Antibody variants against the NikR nickel-binding domain

The target was an archaeal protein containing the C-terminal nickel-binding domain of the transcription factor NikR.

Target sequence: MARRGSMAKVLSFSVDDDLDMEGLVQQAGYTNRSRFLRDAATHYAEVLSSGDLVDRPAEESVEGTLVLYYQHTVADKLPDFRHHAEISLISSTHACMTGSHTCVDTLHLSGTVGIIRDIVSGLRRLEGVDRVAFVAAPLRNDGCC

Starting antibody Fv, numbered sequentially along each chain: VH: QVQLQESGPGLVKPSETLSLTCTVSGFSDKKLSIHWVRQAPGKGLEWLGVISFKEYRLYNTPFTSRLTISVDTSKNQFSLKLSSVTAADTAVYYCARAKNLYFDHWGQGTLVTVSS VL: EIVLTQSPDFQSVTPKEKVTITCRASQSVYDNLHWYQQKPDQSPKLLIKHATTLESGIPSRFSGSGSGTDFTLTINSLEAEDAATYYCQQSDLGIATFGQGTKLEIK

Co-folded model of the target and the binder:
């Protein structure tokens, strides 16, 4: 019984002379440029749709999980965004990561796209904040909760 | 309808405390935050701070030592106190309601003059 | 701290002309940029929210464009009552910042 092979698509595009595509592929640990580009495009599309909420209407309501990595020495200087009038904090946890010497907060919250984008981008600009990510919860009409 | 109205004395002596009240009506929602913004004569808008109905407070950095914003939830009244005033604090003072990230309702403003 | 810089500071314009006012943010604010009109001795009035969305009751001659760092307020056919000072505004972690203002005057 013969297997059907997949059909490959061929794409052509131009890049600027100062873009080192082969260097990027190598730095990422890839040996195949096509696989690197496929994975990078898929990853970037996921970031756009769920990470920073880019291109969503600012007044759209969302629920999700915010993850914040930061240096414990700046913990007292973080803005108290948890008490924003238009944010509903569902739950939160805090941990110290002994191996990396960083604090992590995980917050389950809801709010508007605009406010959540403000919080994410503002926290990313703070000195001592290592990483901020937001993962929007998928919408279901019939589920266990 | 949402309405905001500032009130307080129009004249304050230097080194004293400026005290204003913002009375808010037309809100049935406890997700309200009220911002204070001032404008010196002939100058632009300067944000002073915010308080929410949950008493979350945030003040603009130059004012953290002199500014106190409070709320009386039973009267829907928000108060501003600015201590140790000088002539540089002469301005029209506004309270404004934030929706999302913008101010959709403003009071009419009240002029406060700091003069001996 | 995000700084909003408006241009020009002042503009004298003829009725029925198209007017553009710019606002530049020192860092990206996405679409978190809003426009206000303030007439003499009046409170500011919201015109445009989220860079491009016209507030209810505002004449359609007003429009906003831009995202990220560069934003424009356009008045397509200026009317006499549009003589005012215009401000852009953004919020960052609850802290609001205004541009320095652009004063429009009718010739």
């Amino acid at each position: 019984m013969a297997r059907r092979g997949s059909m490959a698509k061929v794409l052509s595009f131009s890049v600027d002379d100062d873009l080192d595509m082969e260097g990027l592929v190598q730095q990422a640990g890839y040996t195949n440029r096509s696989r690197f580009l496929r994975d990078a495009a898929t990853h970037y599309a996921e970031v756009l749709s769920s990470g920073d909420l880019v291109d969503r209407p600012a007044e759209e309501s969302v629920e999700g999980t915010l993850v914040l990595y930061y240096q414990h020495t700046v913990a007292d200087k973080l803005p108290d965004f948890r008490h924003h009038a238009e944010i509903s904090l569902i739950s939160s946890t805090h941990a110290c990561m002994t191996g990396s010497h960083t604090c992590v907060d995980t917050l389950h919250l809801s709010g508007t796209v605009g406010i959540i984008r403000d919080i994410v981008s503002g926290l990313r600009r703070l000195e001592g904040v290592d990483r901020v990510a937001f993962v929007a919860a998928p919408l279901r009409n019939d589920g266990c909760c | 309808q949402v309405q905001l109205q500032e009130s307080g004395p129009g004249l304050v002596k230097p080194s004293e405390t400026l005290s204003l009240t913002c009375t808010v009506s037309g809100f049935s929602d406890k997700k309200l935050s009220i911002h204070w913004v001032r404008q010196a004569p002939g100058k632009g808008l300067e944000w002073l701070g915010v308080i929410s109905f949950k008493e979350y407070r945030l003040y603009n950095t130059p004012f953290t030592s002199r500014l106190t914003i409070s709320v009386d939830t039973s009267k829907n009244q928000f108060s501003l106190k600015l201590s140790s005033v000088t002539a540089a604090d002469t301005a029209v003072y506004y309270c404004a309601r934030a929706k999302n990230l913008y101010f959709d309702h403003w009071g009419q403003g009240t002029l406060v003059t700091v003069s001996s | 701290e995000i700084v909003l810089t408006q241009s020009p500071d002042f503009q004298s314009v003829t009725p029925k002309e198209k007017v553009t006012i710019t606002c530049r943010a020192s860092q990206s604010v996405y679409d978190n940029l809003h426009w206000y009109q303030q007439k003499p001795d009046q409170s500011p009035k919201l015109l445009i929210k989220h860079a491009t969305t016209l507030e209810s009751g505002i004449p359609s001659r007003f429009s906003g464009s831009g995202s990220g760092t560069d934003f424009t307020l356009t008045i397509n056919s200026l009317e006499a009552e549009d003589a005012a000072t215009y401000y852009c505004q953004q919020s960052d972690l609850g802290i609001a910042t205004f541009g320095q203002g652009t004063k429009l005057e009718i010739k």

All structures and outcomes described here were predicted by computation, and none was measured in an experiment.

The first variant changed heavy-chain Leu32 to Phe, in CDR-H1, and ranked better than the start. Leucine had made no consistent contact, whereas the larger ring just reached the target's loop residues Ala85 and Glu86. Heavy-chain Tyr56 also gained packing against target Pro79, so the benefit may have been partly indirect. Phe32 was carried forward.

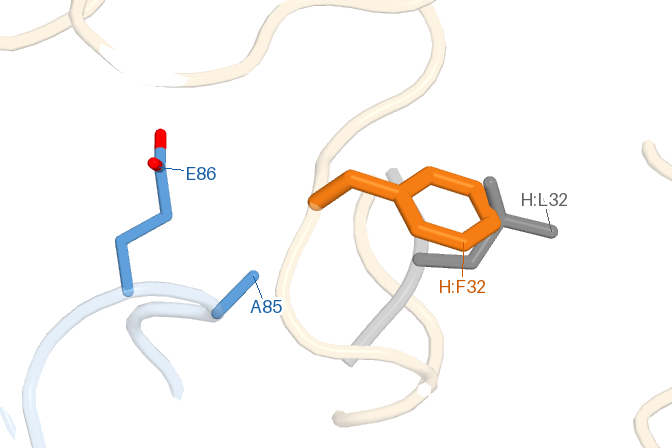
Heavy-chain Leu32 to Phe, with the old side chain in gray, the new one in orange and target Ala85 and Glu86 in blue. Throughout, dashed lines are the polar contacts of just the one model drawn; the text goes by what most predictions agree on, which may be fewer bonds.

Light-chain Leu93 to Ile, in CDR-L3, left predicted binding essentially unchanged. Both isomers made a backbone hydrogen bond to target Asp118 and lay against Gly122 and Leu126, while isoleucine traded target Ile119 for Pro79 and Phe81. This nonpolar patch apparently accepted either shape. Leucine stayed.

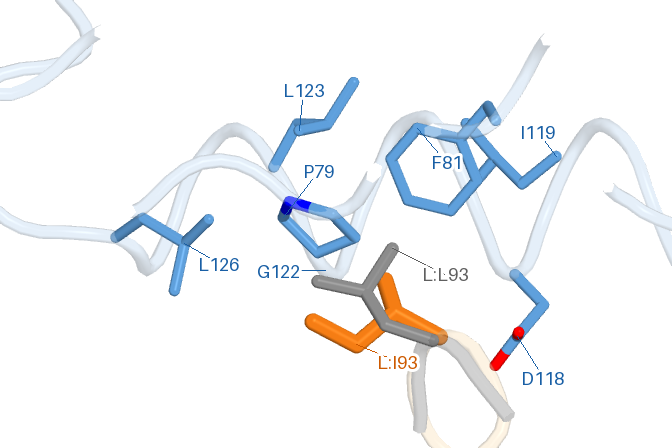
Light-chain Leu93 to Ile among target Pro79, Phe81, Asp118, Ile119, Gly122 and Leu126.

Light-chain His50 to Ile, in CDR-L2, scored below the best design so far. Histidine had rested against target Ala58 and Glu59, but isoleucine kept only the alanine contact. A polar ring capable of hydrogen bonding was probably a better neighbor for the glutamate than a hydrocarbon, and His50 was retained.

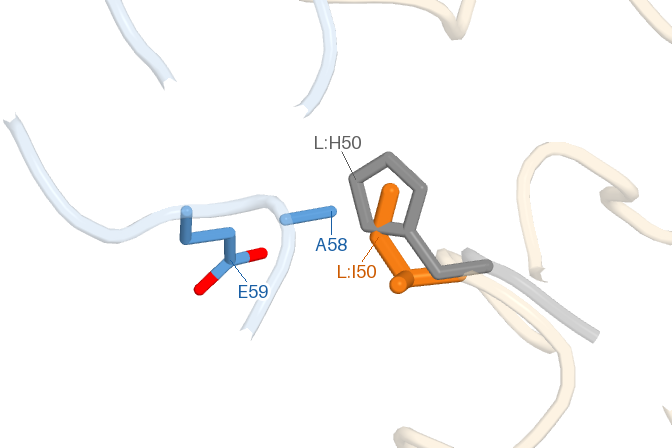
Light-chain His50 to Ile beside target Ala58 and Glu59.

In CDR-L1, light-chain Asp31 to Trp was expected to reduce affinity. The aspartate had formed a salt bridge with Arg117 on a target helix. Tryptophan instead lay against target Asp118 and Ile119, with the antibody in a different pose. The new packing seemingly did not repay the lost charge pair, and the variant was dropped.

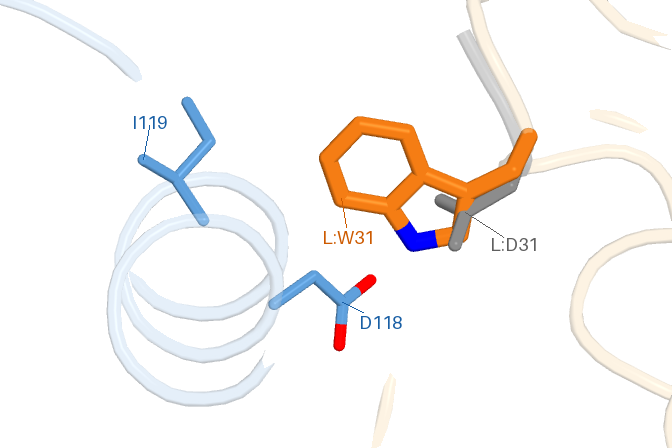
Light-chain Asp31 to Trp near target Asp118 and Ile119, with the old binder superimposed on the new pose.

The next variant combined heavy-chain Leu101 to Phe, in CDR-H3, with light-chain Ser28 to Tyr, in CDR-L1, and ranked far worse. Leu101 had fitted against target Gly114, Ile115 and Asp118, and Ser28 had made a backbone hydrogen bond to target Arg125. The variant could not be placed reliably on the target, so there were no new contacts to interpret. Either ring may have been too bulky, and neither was kept.

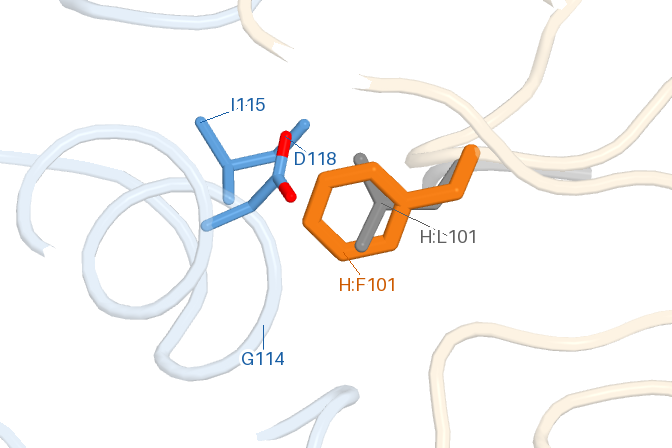
Heavy-chain Leu101 to Phe with target Gly114, Ile115 and Asp118.

Predicted binding improved when heavy-chain Lys31 to Gln, in CDR-H1, was paired with light-chain Asp92 to Ser, in CDR-L3. Glutamine, like lysine, only grazed target Ala85, Glu86 and Ser88. Asp92 had made a salt bridge to target Arg125 and a backbone hydrogen bond to target Asp118, but its charge sat close to that second carboxylate. Serine simply hydrogen-bonded to Arg125, and heavy-chain Tyr56 lost its contact with target Pro79. Relief of repulsion was a plausible explanation, although this variant could not separate the two replacements. Both were carried forward.

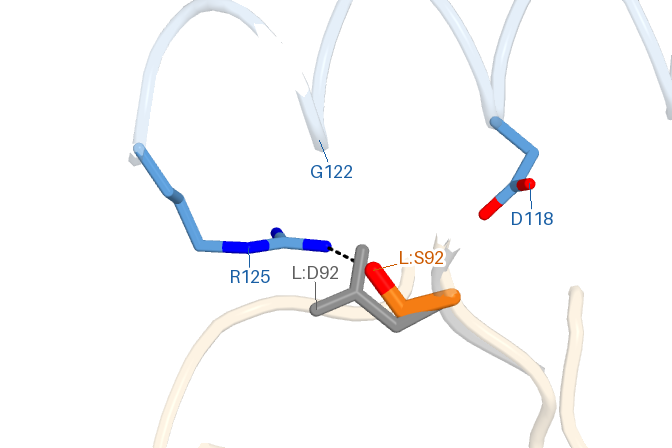
Light-chain Asp92 to Ser beside target Asp118, Gly122 and Arg125.

Heavy-chain Ala98 to Tyr, in CDR-H3, scored above the best design so far and was adopted. Despite their difference in size, both side chains made only glancing contact with target Glu86, so the contacts did not explain the gain.

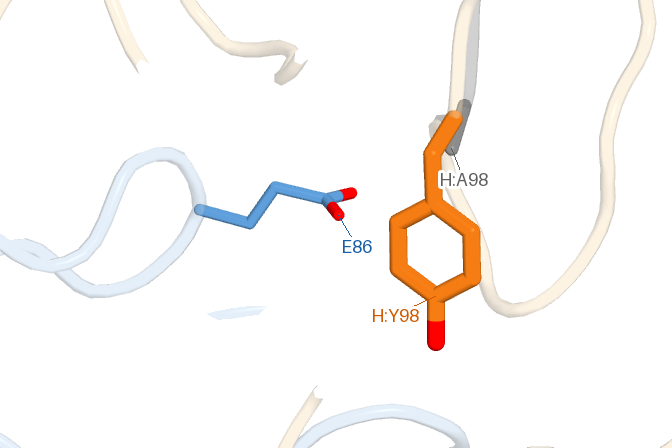
Heavy-chain Ala98 to Tyr near target Glu86.

Together, light-chain Gln27 to Ile, in CDR-L1, and light-chain Leu93 to Asn were expected to reduce affinity greatly. Ile27 settled against target Arg125, which glutamine had only brushed. Asn93 preserved the backbone hydrogen bond to target Asp118 but lost the packing against Ile119, Gly122 and Leu126. Putting an amide at this nonpolar patch seemed the likelier cause, though neither replacement was tried alone. Both were discarded.

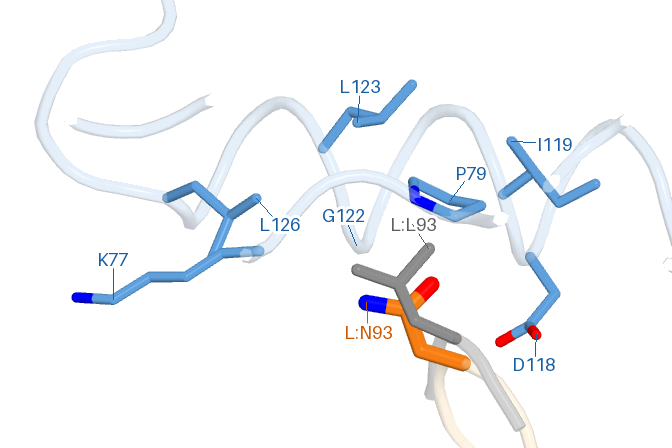
Light-chain Leu93 to Asn with target residues including Pro79, Asp118, Ile119, Gly122 and Leu126.

Reverting heavy-chain Gln31 to Lys made no appreciable difference to the ranking. Both residues skimmed target Ala85 and Glu86, and lysine also just reached Ser88. This indifference suggested that light-chain Ser92 had supplied the earlier paired gain, although heavy-chain Tyr98 was now present too. Gln31 remained.

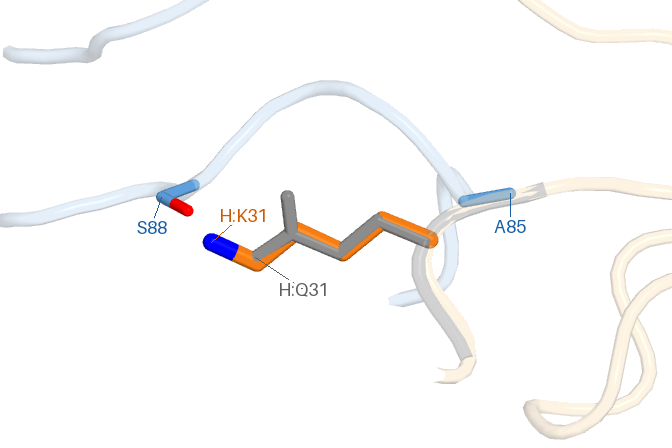
Heavy-chain Gln31 to Lys near target Ala85 and Ser88.

Heavy-chain Asn100 to His, in CDR-H3, scored about level with the best design so far. Histidine preserved the packing against target Glu59 and the backbone hydrogen bond to Glu86, and added a hydrogen bond to Glu59. That extra bond may have done little more than replace one to water. Asparagine was kept.

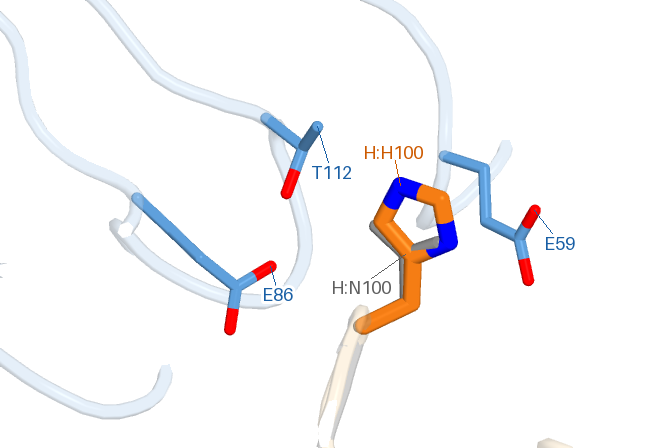
Heavy-chain Asn100 to His among target Glu59, Glu86 and Thr112.

With heavy-chain Leu101 to Ile and light-chain Asp31 to Gly, predicted binding was sharply reduced. Isoleucine still met target Ile115 and Asp118 but no longer Gly114, while glycine gave up the salt bridge to target Arg117 and made no lasting contact. Light-chain His50 also lost its hydrogen bond and packing with target Glu59. The disturbance thus spread beyond the replaced residues, and the cost could not be divided between them. Neither was retained.

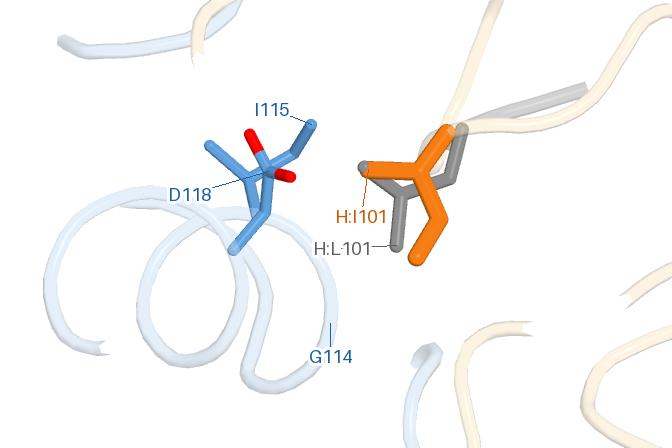
Heavy-chain Leu101 to Ile with target Gly114, Ile115 and Asp118.

Heavy-chain Ser52 to Arg, in CDR-H2, scored far below the best design so far. Serine had sat against target Ala85, whereas arginine reached out to hydrogen-bond with the backbone of Asp80. Contact with target His83 passed from heavy-chain Lys54 to Phe53. The long side chain probably upset the fit between the two loops by more than a hydrogen bond could offset, and serine stayed.

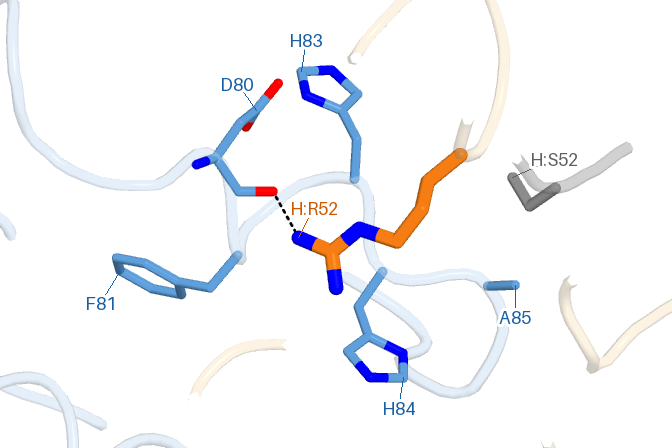
Heavy-chain Ser52 to Arg beside target Asp80, Phe81, His83, His84 and Ala85.

Light-chain Ser91 to Phe, in CDR-L3, ranked far worse and was set aside. Both residues had only marginal contact with target Asp118, which left the loss unexplained. One possibility was that the ring crowded the antibody's own loops.

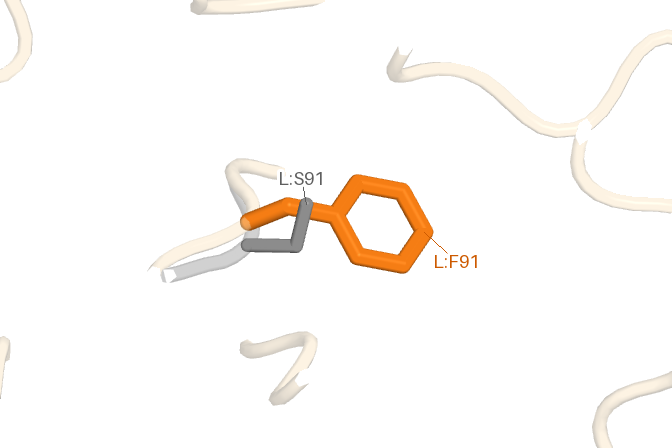
Light-chain Ser91 to Phe, with no target residue near enough to be drawn.

Light-chain Ser28 to Thr was expected to leave affinity about the same. The backbone hydrogen bond to target Arg125 persisted, presumably because a main-chain interaction had little to gain or lose from an added methyl group. Serine was retained.

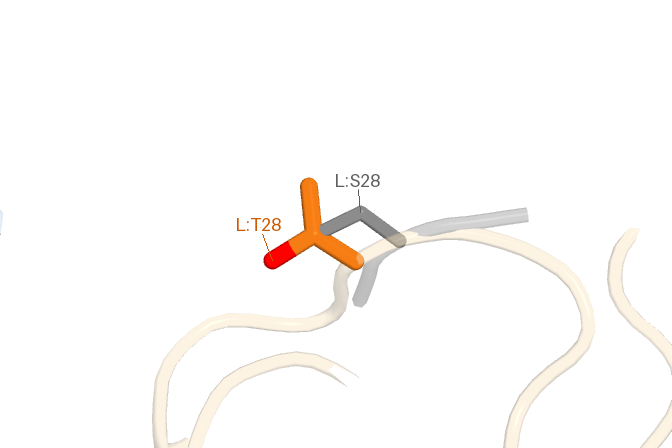
Light-chain Ser28 to Thr, with no target residue within drawing range.

The best design overall carried heavy-chain Lys31 to Gln, Leu32 to Phe and Ala98 to Tyr, together with light-chain Asp92 to Ser. It ranked far better than the start, and its interface was predicted with confidence.

Final sequence: VH: QVQLQESGPGLVKPSETLSLTCTVSGFSDKQFSIHWVRQAPGKGLEWLGVISFKEYRLYNTPFTSRLTISVDTSKNQFSLKLSSVTAADTAVYYCARYKNLYFDHWGQGTLVTVSS VL: EIVLTQSPDFQSVTPKEKVTITCRASQSVYDNLHWYQQKPDQSPKLLIKHATTLESGIPSRFSGSGSGTDFTLTINSLEAEDAATYYCQQSSLGIATFGQGTKLEIK

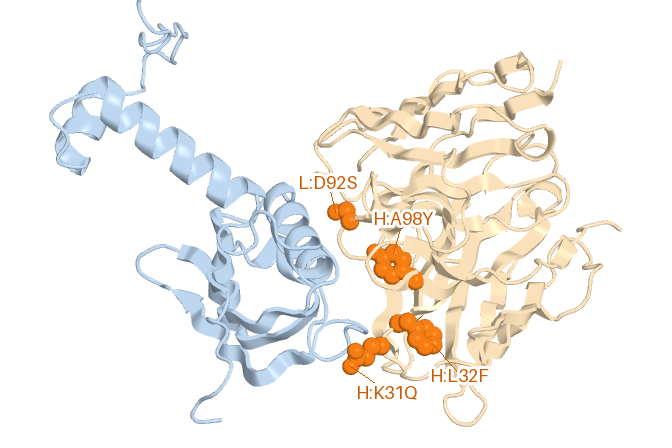
The whole final complex, with the target in pale blue, the binder in pale orange and the side chains that differ from the start as orange spheres.

Taken together, the predictions favored aliphatic packing along the target helix from Gly114 to Arg125, flanked by polar partners. Heavy-chain Leu101 covered target Gly114, Ile115 and Asp118, and light-chain Leu93 covered Ile119, Gly122 and Leu126. Isoleucine served equally at light-chain 93, while heavy-chain Leu101 was only ever replaced in paired variants, both of them poor. Target Arg117 was best matched by the acidic light-chain Asp31. Arg125 was served by the backbone of serine or threonine at light-chain 28 and by a neutral serine at light-chain 92, where an acid would have sat close to target Asp118.

Against the target's loops, the favored design surrounded Glu59 with polar side chains from light-chain His50 and heavy-chain Asn100 and Tyr102, with histidine acceptable at position 100. It kept the small heavy-chain Ser52 against target Ala85, and heavy-chain Lys54 and Tyr56 against target His83. Aromatic residues were preferred at heavy-chain 32 and 98, despite little direct contact. The predictions argued against bulk at heavy-chain 52 and light-chain 91, a purely nonpolar residue at light-chain 50, loss of the acid at light-chain 31 and, less certainly, a polar side chain at light-chain 93.